# Tuning an antibody against a Paraburkholderia lacunae protein

The target is a cytoplasmic protein from Paraburkholderia lacunae, or possibly one domain of it: MIEDRDLALEVSNRMLKINASIDDSIIFVQQHCSVEEIERFKMAMGEVMYKVFEEALIPIYKKHPDLVPKGQRVSGIND

The starting antibody Fv, with heavy (HC) and light (LC) chains each numbered sequentially: VH: QVQLQQSGPGLVKPSQTLSLTCGISGDSVSNSDSAWNWLRQSPSRGLEWLGRTEYLSEWRNDYAVSMKSRITINPDTSRNQFSLQLNSVTPEDTAVYYCARNSSRGGFFFYYSFDVWGRGTLVTVSS VL: QSVLTQPPSASGTPGQRVTISCSGSSSIRNGLRVNWYQQVPGKPPKLLIYYAYLRASGVSDRFSGSKSGTSASLAISGLQSEDEADYYCEAFDKDLNASVFGGGTKLTVL

This is the structural model for those sequences.
């Protein structure tokens, strides 16, 4: 994906921050919205967050396995 | 560490109600990051999800379409447990019944997986 | 409606690599966020892999997950006799608001 490790690190950190912001929005919805709104929003945003992981993070990690966050075990990458 | 302790009778007569209970240690039945499920397994149907209870802003129950007319799942916050009632049982309801937890948060994204299971309870519906 | 399809059986010899596939209907297939469970006879299922790629805590590095096109796969490398078990894939079907399991794959270690 991205050959330079320092650039790959920066991009991966930006993608993780995007998913953290989406998660913060899920928490806000859980605190203020109806059960039906919470379920719909969590499911929809869960799909978006997974797409960020699969399309952006996985390719970076395949090239730079050492960038996988500690405690995460991604098949075939940081085994 | 989260553990699930199942209890209930293993023999039920046709047309009666199957009742099981799942006790929770290491987590709360009202934890909004968790959902609490009943499943069953038989040679003829394999693994089959029956229903779920979870606390979001209020209690929400979801049931398998095939079970909806006969099933009730109830949380009990004071005892930290949840129950299954299945009405009007037939021999086709003979199975090993499991309670299981969905975990809803990971390091990368929101997910649904059954990460903790009870030991299972064989329920035989005698004919 | 929604069905996850697995081969009913698989086999290998100790030390080999075995793969087990899982494919679903279009309503599940769009996510392909498949979970994998091992079930030893007489015991409950045990989570191995979640959301196609992530290895659950305490699970051996010999188990790995992947997906390609229309299917997800579980791979077991360095096959051992204790890997002889039933393996299930599972996915959440958003249209049914329900989890759906595959029929299971009985793995035999020869």
């Amino acid at each position: 994906m991205i050959e330079d490790r320092d650039l790959a690190l920066e991009v991966s950190n930006r993608m993780l921050k995007i998913n953290a912001s989406i998660d913060d929005s899920i928490i806000f919805v859980q605190q203020h919205c109806s059960v039906e709104e919470i379920e719909r929003f969590k499911m929809a945003m869960g799909e978006v967050m997974y797409k960020v992981f699969e399309e952006a993070l996985i390719p970076i990690y395949k090239k730079h396995p050492d960038l996988v966050p500690k405690g995460q075990r991604v098949s075939g990458i940081n085994d | 560490q989260v553990q699930l302790q199942q209890s209930g009778p293993g023999l039920v007569k046709p047309s009666q109600t199957l009742s099981l209970t799942c006790g929770i240690s290491g987590d709360s039945v009202s934890n909004s990051d968790s959902a609490w499920n009943w499943l069953r397994q038989s040679p003829s149907r394999g693994l089959e999800w029956l229903g779920r209870t979870e606390y979001l802003s209020e209690w929400r129950n979801d049931y398998a379409v095939s079970m909806k007319s006969r099933i009730t799942i109830n949380p009990d916050t004071s005892r930290n447990q949840f129950s299954l009632q299945l009405n009007s049982v037939t021999p086709e309801d003979t199975a090993v019944y499991y309670c299981a937890r969905n975990s809803s948060r990971g390091g990368f994204f929101f997910y649904y997986s059954f990460d903790v299971w009870g030991r299972g309870t064989l329920v035989t519906v005698s004919s | 409606q929604s069905v996850l399809t697995q081969p009913p059986s698989a086999s290998g010899t100790p030390g080999q690599r075995v793969t087990i596939s899982c494919s679903g209907s279009s309503s599940i297939r769009n996510g392909l966020r498949v979970n994998w469970y091992q079930q030893v006879p007489g015991k409950p299922p045990k989570l191995l892999i979640y959301y196609a790629y992530l290895r659950a805590s305490g699970v051996s590095d010999r188990f790995s997950g992947s997906k390609s096109g229309t299917s997800a796969s579980l791979a077991i490398s360095g096959l051992q006799s204790e890997d002889e078990a039933d393996y299930y894939c599972e996915a959440f079907d958003k249209d049914l608001n329900a989890s759906v399991f595959g029929g299971g794959t009985k793995l035999t270690v020869l």

Every structure and binding outcome here is a computed prediction rather than a measurement.

## 1. HC R60K, HC F108W, LC R33F, LC Y53N

The first mutant changes HC R60K in CDR-H2, HC F108W in CDR-H3, LC R33F in CDR-L1 and LC Y53N in CDR-L2. It scores far below the starting design, which stays as the template.

In the template, HC R60 and LC R33 form salt bridges with target E39 and E47, HC F108 nestles among target L16, F53, L57 and Y61, and LC Y53 hydrogen-bonds to target E54. The mutant cannot be placed reliably on the target, so no single change can be blamed.

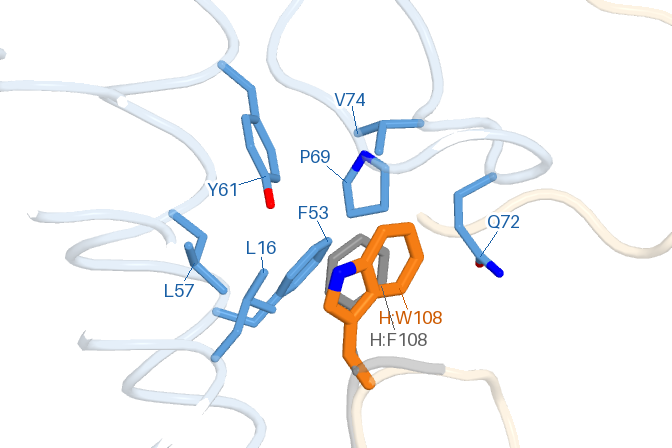
HC F108W near target F53, L57 and Y61, with the old side chain gray, the new one orange and target residues blue. Here and below, any dashes link polar atoms that lie close in one sampled model; the description keeps to bonds found in a majority of the models.

## 2. HC G107D, LC L54W

Combining HC G107D in CDR-H3 with LC L54W in CDR-L2 is expected to hurt, and the template stands.

The aspartate hydrogen-bonds to target Q72, which glycine only grazed. The tryptophan keeps leucine's contacts with target F53 and V74 and also reaches Q72. Next door, however, LC Y53 loses its hydrogen bond to target E54, so the added bulk may unsettle the loop.

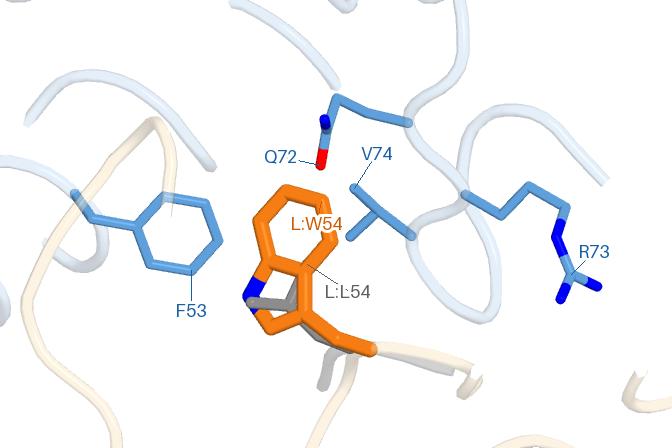
LC L54W beside target F53, Q72, R73 and V74.

## 3. HC G107L, LC R55L

With HC G107L in CDR-H3 and LC R55L in CDR-L2, the mutant scores far above the template and replaces it.

HC L107 rests against target P69 and Q72. LC L55 gives up a salt bridge to target D79, but removes a positive charge beside target R73, keeps the backbone bond to it and reaches S75. LC Y53 also settles against target F53 and I58. Better packing and less repulsion probably both contribute.

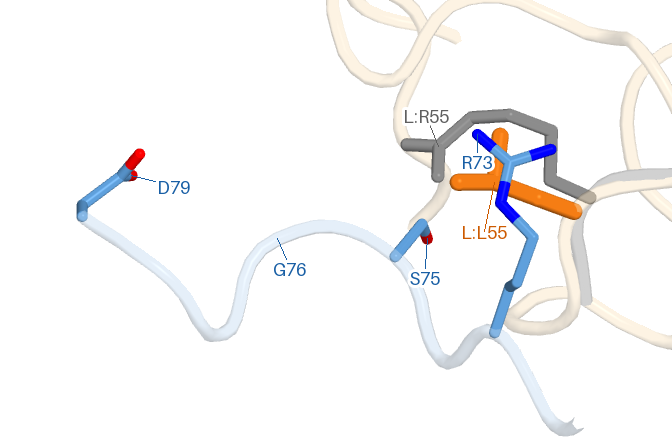
LC R55L with target R73, S75, G76 and D79.

## 4. LC A52Y, LC Y53W

Two neighbors in CDR-L2 grow larger, LC A52Y and LC Y53W. The mutant scores level with the template, and neither is kept.

LC Y52 only brushes target Y50, as alanine did. The tryptophan trades a hydrogen bond to target E54 for one to Y50, while still covering F53 and I58 and holding the backbone bonds to S75. Another aromatic ring seems acceptable here.

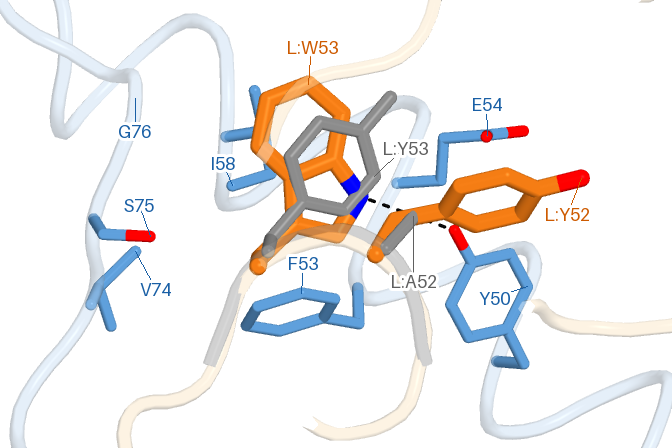
LC Y53W and LC A52Y near target Y50, F53, E54 and I58.

## 5. HC L107F, HC F108T

In CDR-H3, HC L107F together with HC F108T is expected to hurt, so both are dropped.

HC F107 finds no lasting contact where leucine met target P69 and Q72. The small, polar threonine leaves the hydrophobic pocket around target F53, L57 and Y61 and merely skims M49. The ring on the neighboring residue evidently does not fill the vacancy.

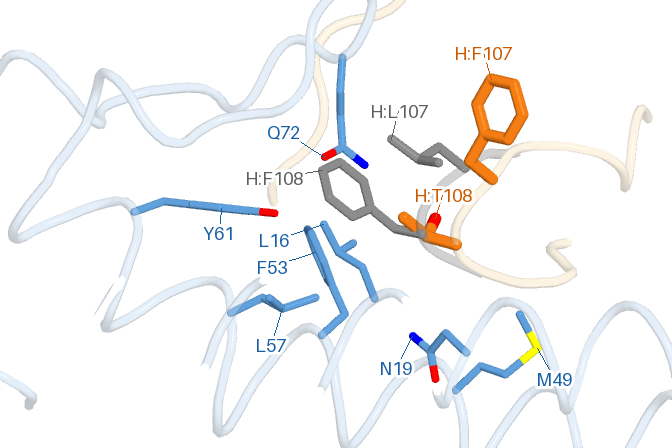
HC F108T and HC L107F with target M49, F53, L57, Y61 and Q72.

## 6. HC R60Y, LC R33P

Two arginines are replaced, through HC R60Y in CDR-H2 and LC R33P in CDR-L1. This is expected to help, and the mutant becomes the template.

Their salt bridges to target E39 and E47 disappear. Instead, the tyrosine lies against target V35 and E39, the proline keeps contact with Y50, and LC L32 now meets E47. Exposed salt bridges compete with water, so snug uncharged contacts may be worth more. Proline may also stiffen its loop.

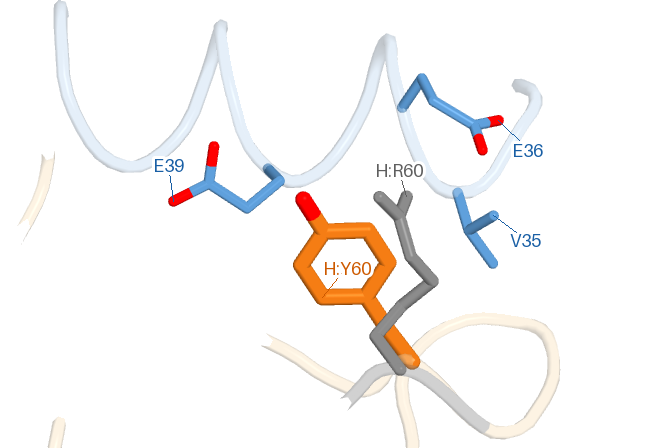
HC R60Y beside target V35, E36 and E39.

## 7. HC F108V, HC F110Y

Pairing HC F108V with HC F110Y in CDR-H3 is expected to make little difference, and the template is retained.

Valine abandons the pocket for target D23 and M49. Tyrosine keeps phenylalanine's contacts with target I26, K42 and G46 and adds a hydrogen bond to D23, while HC R105 loses its salt bridge there. The new contacts may offset the losses, so filling the pocket is apparently not essential.

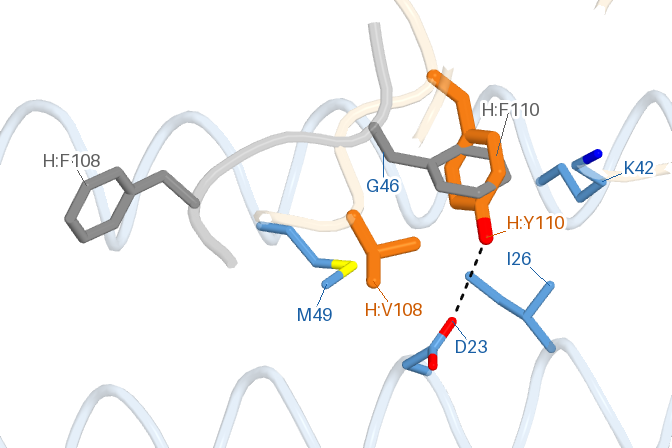
HC F108V and HC F110Y near target D23, I26, K42 and M49, with the old binder laid onto the new pose.

## 8. HC S57E, HC F108Q, LC Y53T, LC K94H

This mutant carries HC S57E in CDR-H2, HC F108Q in CDR-H3, LC Y53T in CDR-L2 and LC K94H in CDR-L3. It scores far below the template and is set aside.

The glutamate gains a hydrogen bond to target Q31, but glutamine leaves the pocket empty. Threonine keeps the backbone bonds to target S75 while losing F53, E54 and I58, and histidine swaps a salt bridge with target E47 for contact with M43. Removing both rings around target F53 is a plausible cause.

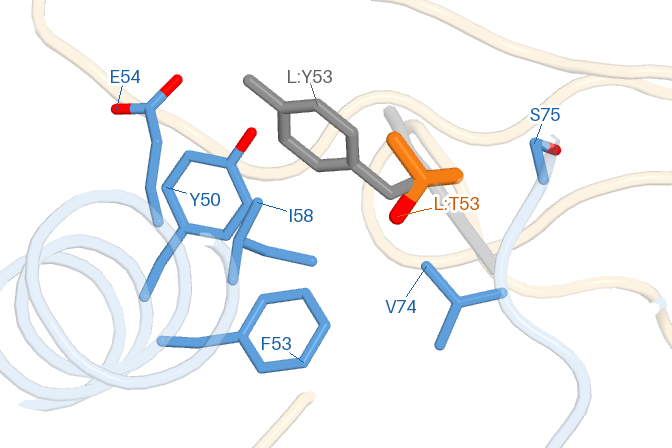
LC Y53T with target F53, E54, I58 and S75.

## 9. HC S57H, HC F109A, HC F110A, LC F92H

Here HC S57H in CDR-H2 joins HC F109A and HC F110A in CDR-H3 and LC F92H in CDR-L3. The mutant scores about even with the template, which is unchanged.

HC H57 hydrogen-bonds to the target backbone at Q30 and C33, where serine made only faint contact. HC A109 meets target Y50, whereas phenylalanine just grazed M49. HC A110 loses target I26 and K42, and LC H92 stays on M43. Gains and losses may cancel, and the ring at HC 109 looks dispensable.

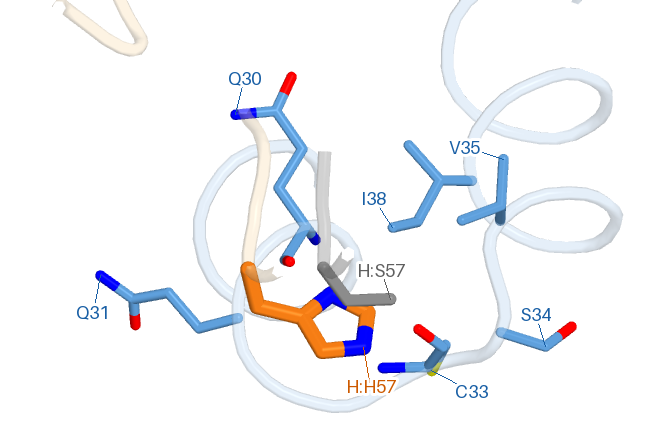
HC S57H near target Q30, C33, S34 and V35.

## 10. HC F109S, HC F110Y, HC Y111L, LC A52S

CDR-H3 receives HC F109S, HC F110Y and HC Y111L, and CDR-L2 receives LC A52S. Together they score above the template and are all carried forward.

HC S109 hydrogen-bonds to the backbone of target G46 and touches Y50. HC Y110 again bonds to target D23. HC L111 gives up a hydrogen bond to target E47 but extends to Y50. That target tyrosine also gains a hydrogen bond from LC S52 and a backbone bond with HC F108. The closer fit around it may explain the gain, though no change is tested alone.

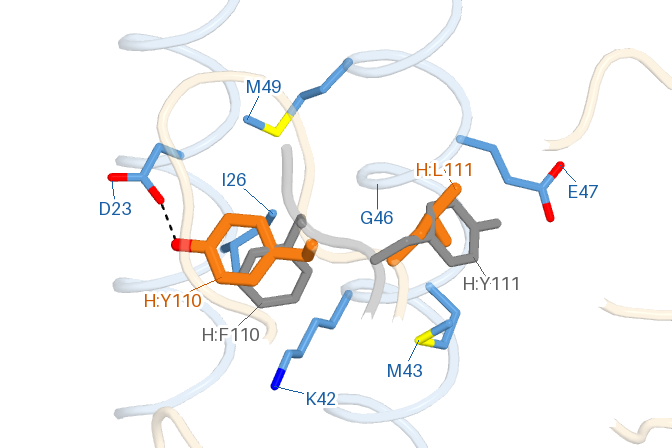
HC F110Y and HC Y111L with target D23, I26, K42, G46 and E47.

## 11. HC L107Y, LC P33Y

Placing tyrosines in CDR-H3 and CDR-L1, as HC L107Y and LC P33Y, is expected to hurt. The template stays.

LC Y33 contacts target Y50 just as proline did. HC Y107 keeps target L16 but turns from P69 and Q72 toward A20, and HC F108 loses target L57, Y61 and its backbone bond to Y50. As in mutant 5, a ring at HC 107 seems to fit less well than leucine.

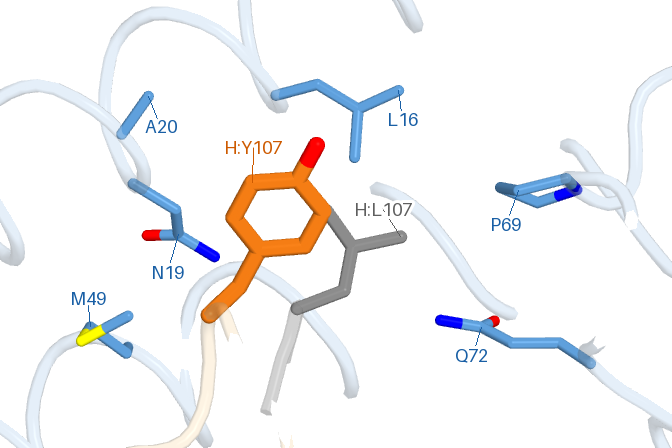
HC L107Y among target L16, A20, P69 and Q72.

## 12. LC P33G, LC S52T

A mutant with LC P33G in CDR-L1 and LC S52T in CDR-L2 scores below the template and is not kept.

Threonine preserves serine's hydrogen bond to target Y50, but glycine nearly loses touch with that residue. HC F108's backbone bond to it also goes. Glycine's flexibility and missing side chain are likely culprits, although threonine's extra methyl could matter too.

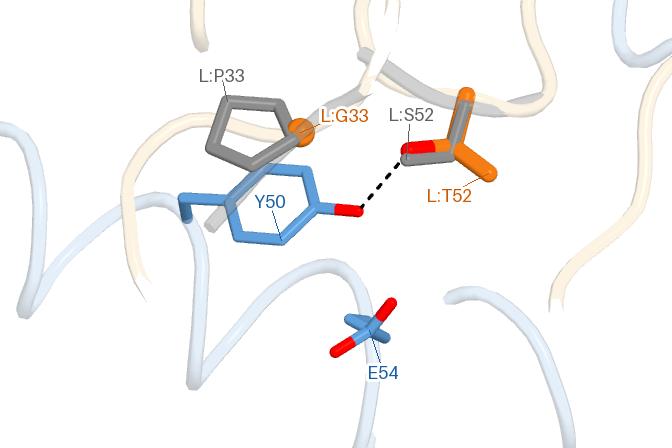
LC S52T and LC P33G beside target Y50 and E54.

## 13. HC L56Q, HC F108W

Changing HC L56Q in CDR-H2 and HC F108W in CDR-H3 is expected to hurt, leaving the template in place.

Glutamine gains a hydrogen bond to target Q30 but forfeits leucine's contacts with V35, I38 and E39. Tryptophan keeps target F53 yet shifts from L57 and Y61 toward N19 and M49, and HC S109 loses its hold on target G46 and Y50. The larger ring may not fit the pocket.

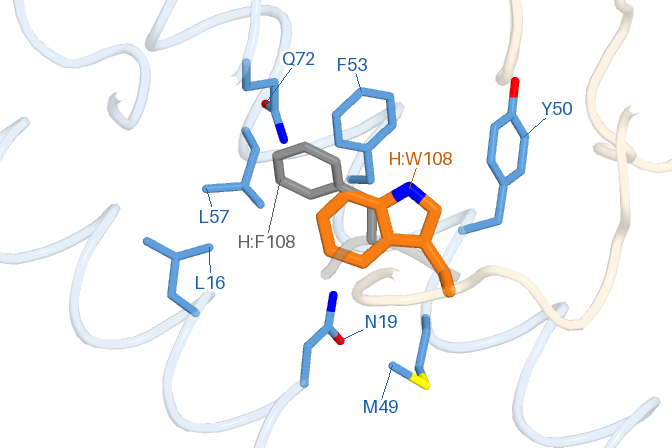
HC F108W with target N19, M49, F53 and L57.

## 14. HC E58M, LC Y53F

With HC E58M in CDR-H2 and LC Y53F in CDR-L2, the mutant scores on a par with the template and is not adopted.

Methionine touches target V35 as glutamate did. Phenylalanine loses the hydrogen bond to target E54 but retains tyrosine's other contacts, suggesting that the ring matters more than the hydroxyl.

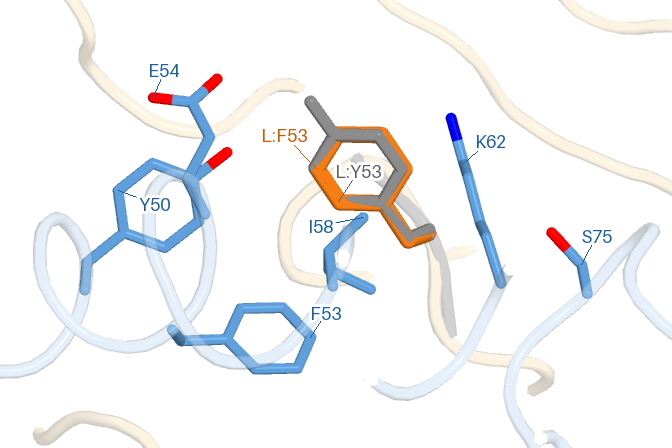
LC Y53F against target F53, E54, I58 and S75.

## 15. HC Y112F, LC Y53L

HC Y112F in CDR-H3, combined with LC Y53L in CDR-L2, is expected to hurt badly, and the template holds.

HC F112 keeps target M43 and adds G46. Leucine still meets target F53, I58 and S75 and reaches V74, but loses E54, while HC F108 slips from target Y50 and L57. These shifts only partly explain so large a drop. Still, every mutant without a ring at LC 53 scores far below its template, though each has other changes.

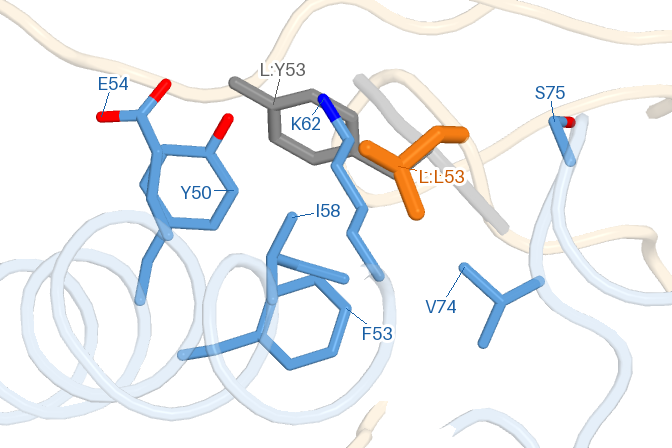
LC Y53L near target F53, E54, I58 and V74.

## What this target wants

The best design is mutant 10, which scores far above the start and has a confidently predicted interface. It carries HC R60Y, G107L, F109S, F110Y and Y111L, plus LC R33P, A52S and R55L.

Its sequence: VH: QVQLQQSGPGLVKPSQTLSLTCGISGDSVSNSDSAWNWLRQSPSRGLEWLGRTEYLSEWYNDYAVSMKSRITINPDTSRNQFSLQLNSVTPEDTAVYYCARNSSRGLFSYLYSFDVWGRGTLVTVSS VL: QSVLTQPPSASGTPGQRVTISCSGSSSIRNGLPVNWYQQVPGKPPKLLIYYSYLLASGVSDRFSGSKSGTSASLAISGLQSEDEADYYCEAFDKDLNASVFGGGTKLTVL

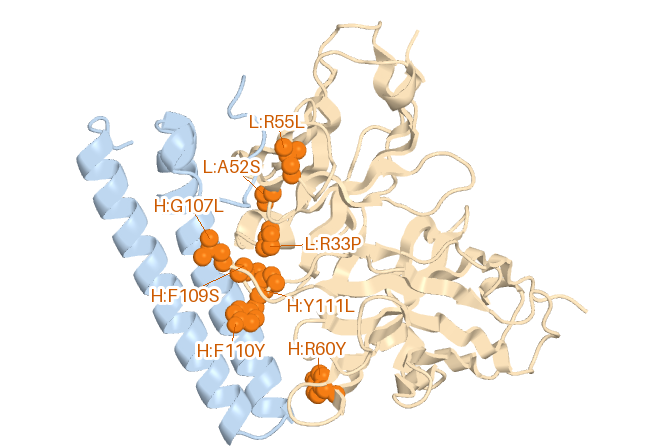
The final complex, with the target pale blue, the binder pale orange and side chains that differ from the start as orange spheres.

The predictions favor hydrophobic cover around target F53: an aromatic ring at LC 53, phenylalanine at HC 108 and leucine at HC 107. Around target Y50, they favor serines at HC 109 and LC 52, proline at LC 33 and leucine at HC 111. HC Y110 supplies a hydrogen bond to target D23, HC L56 and HC Y60 cover target V35, and CDR-L2 holds target R73 and S75 through backbone bonds, with an uncharged leucine at LC 55.

They disfavor losing the ring at LC 53, aromatics at HC 107, polar residues or tryptophan at HC 108, and a positive charge beside target R73. Because the changes came in groups, each preference is an inference, but overall, close fit appears to count for more than salt bridges.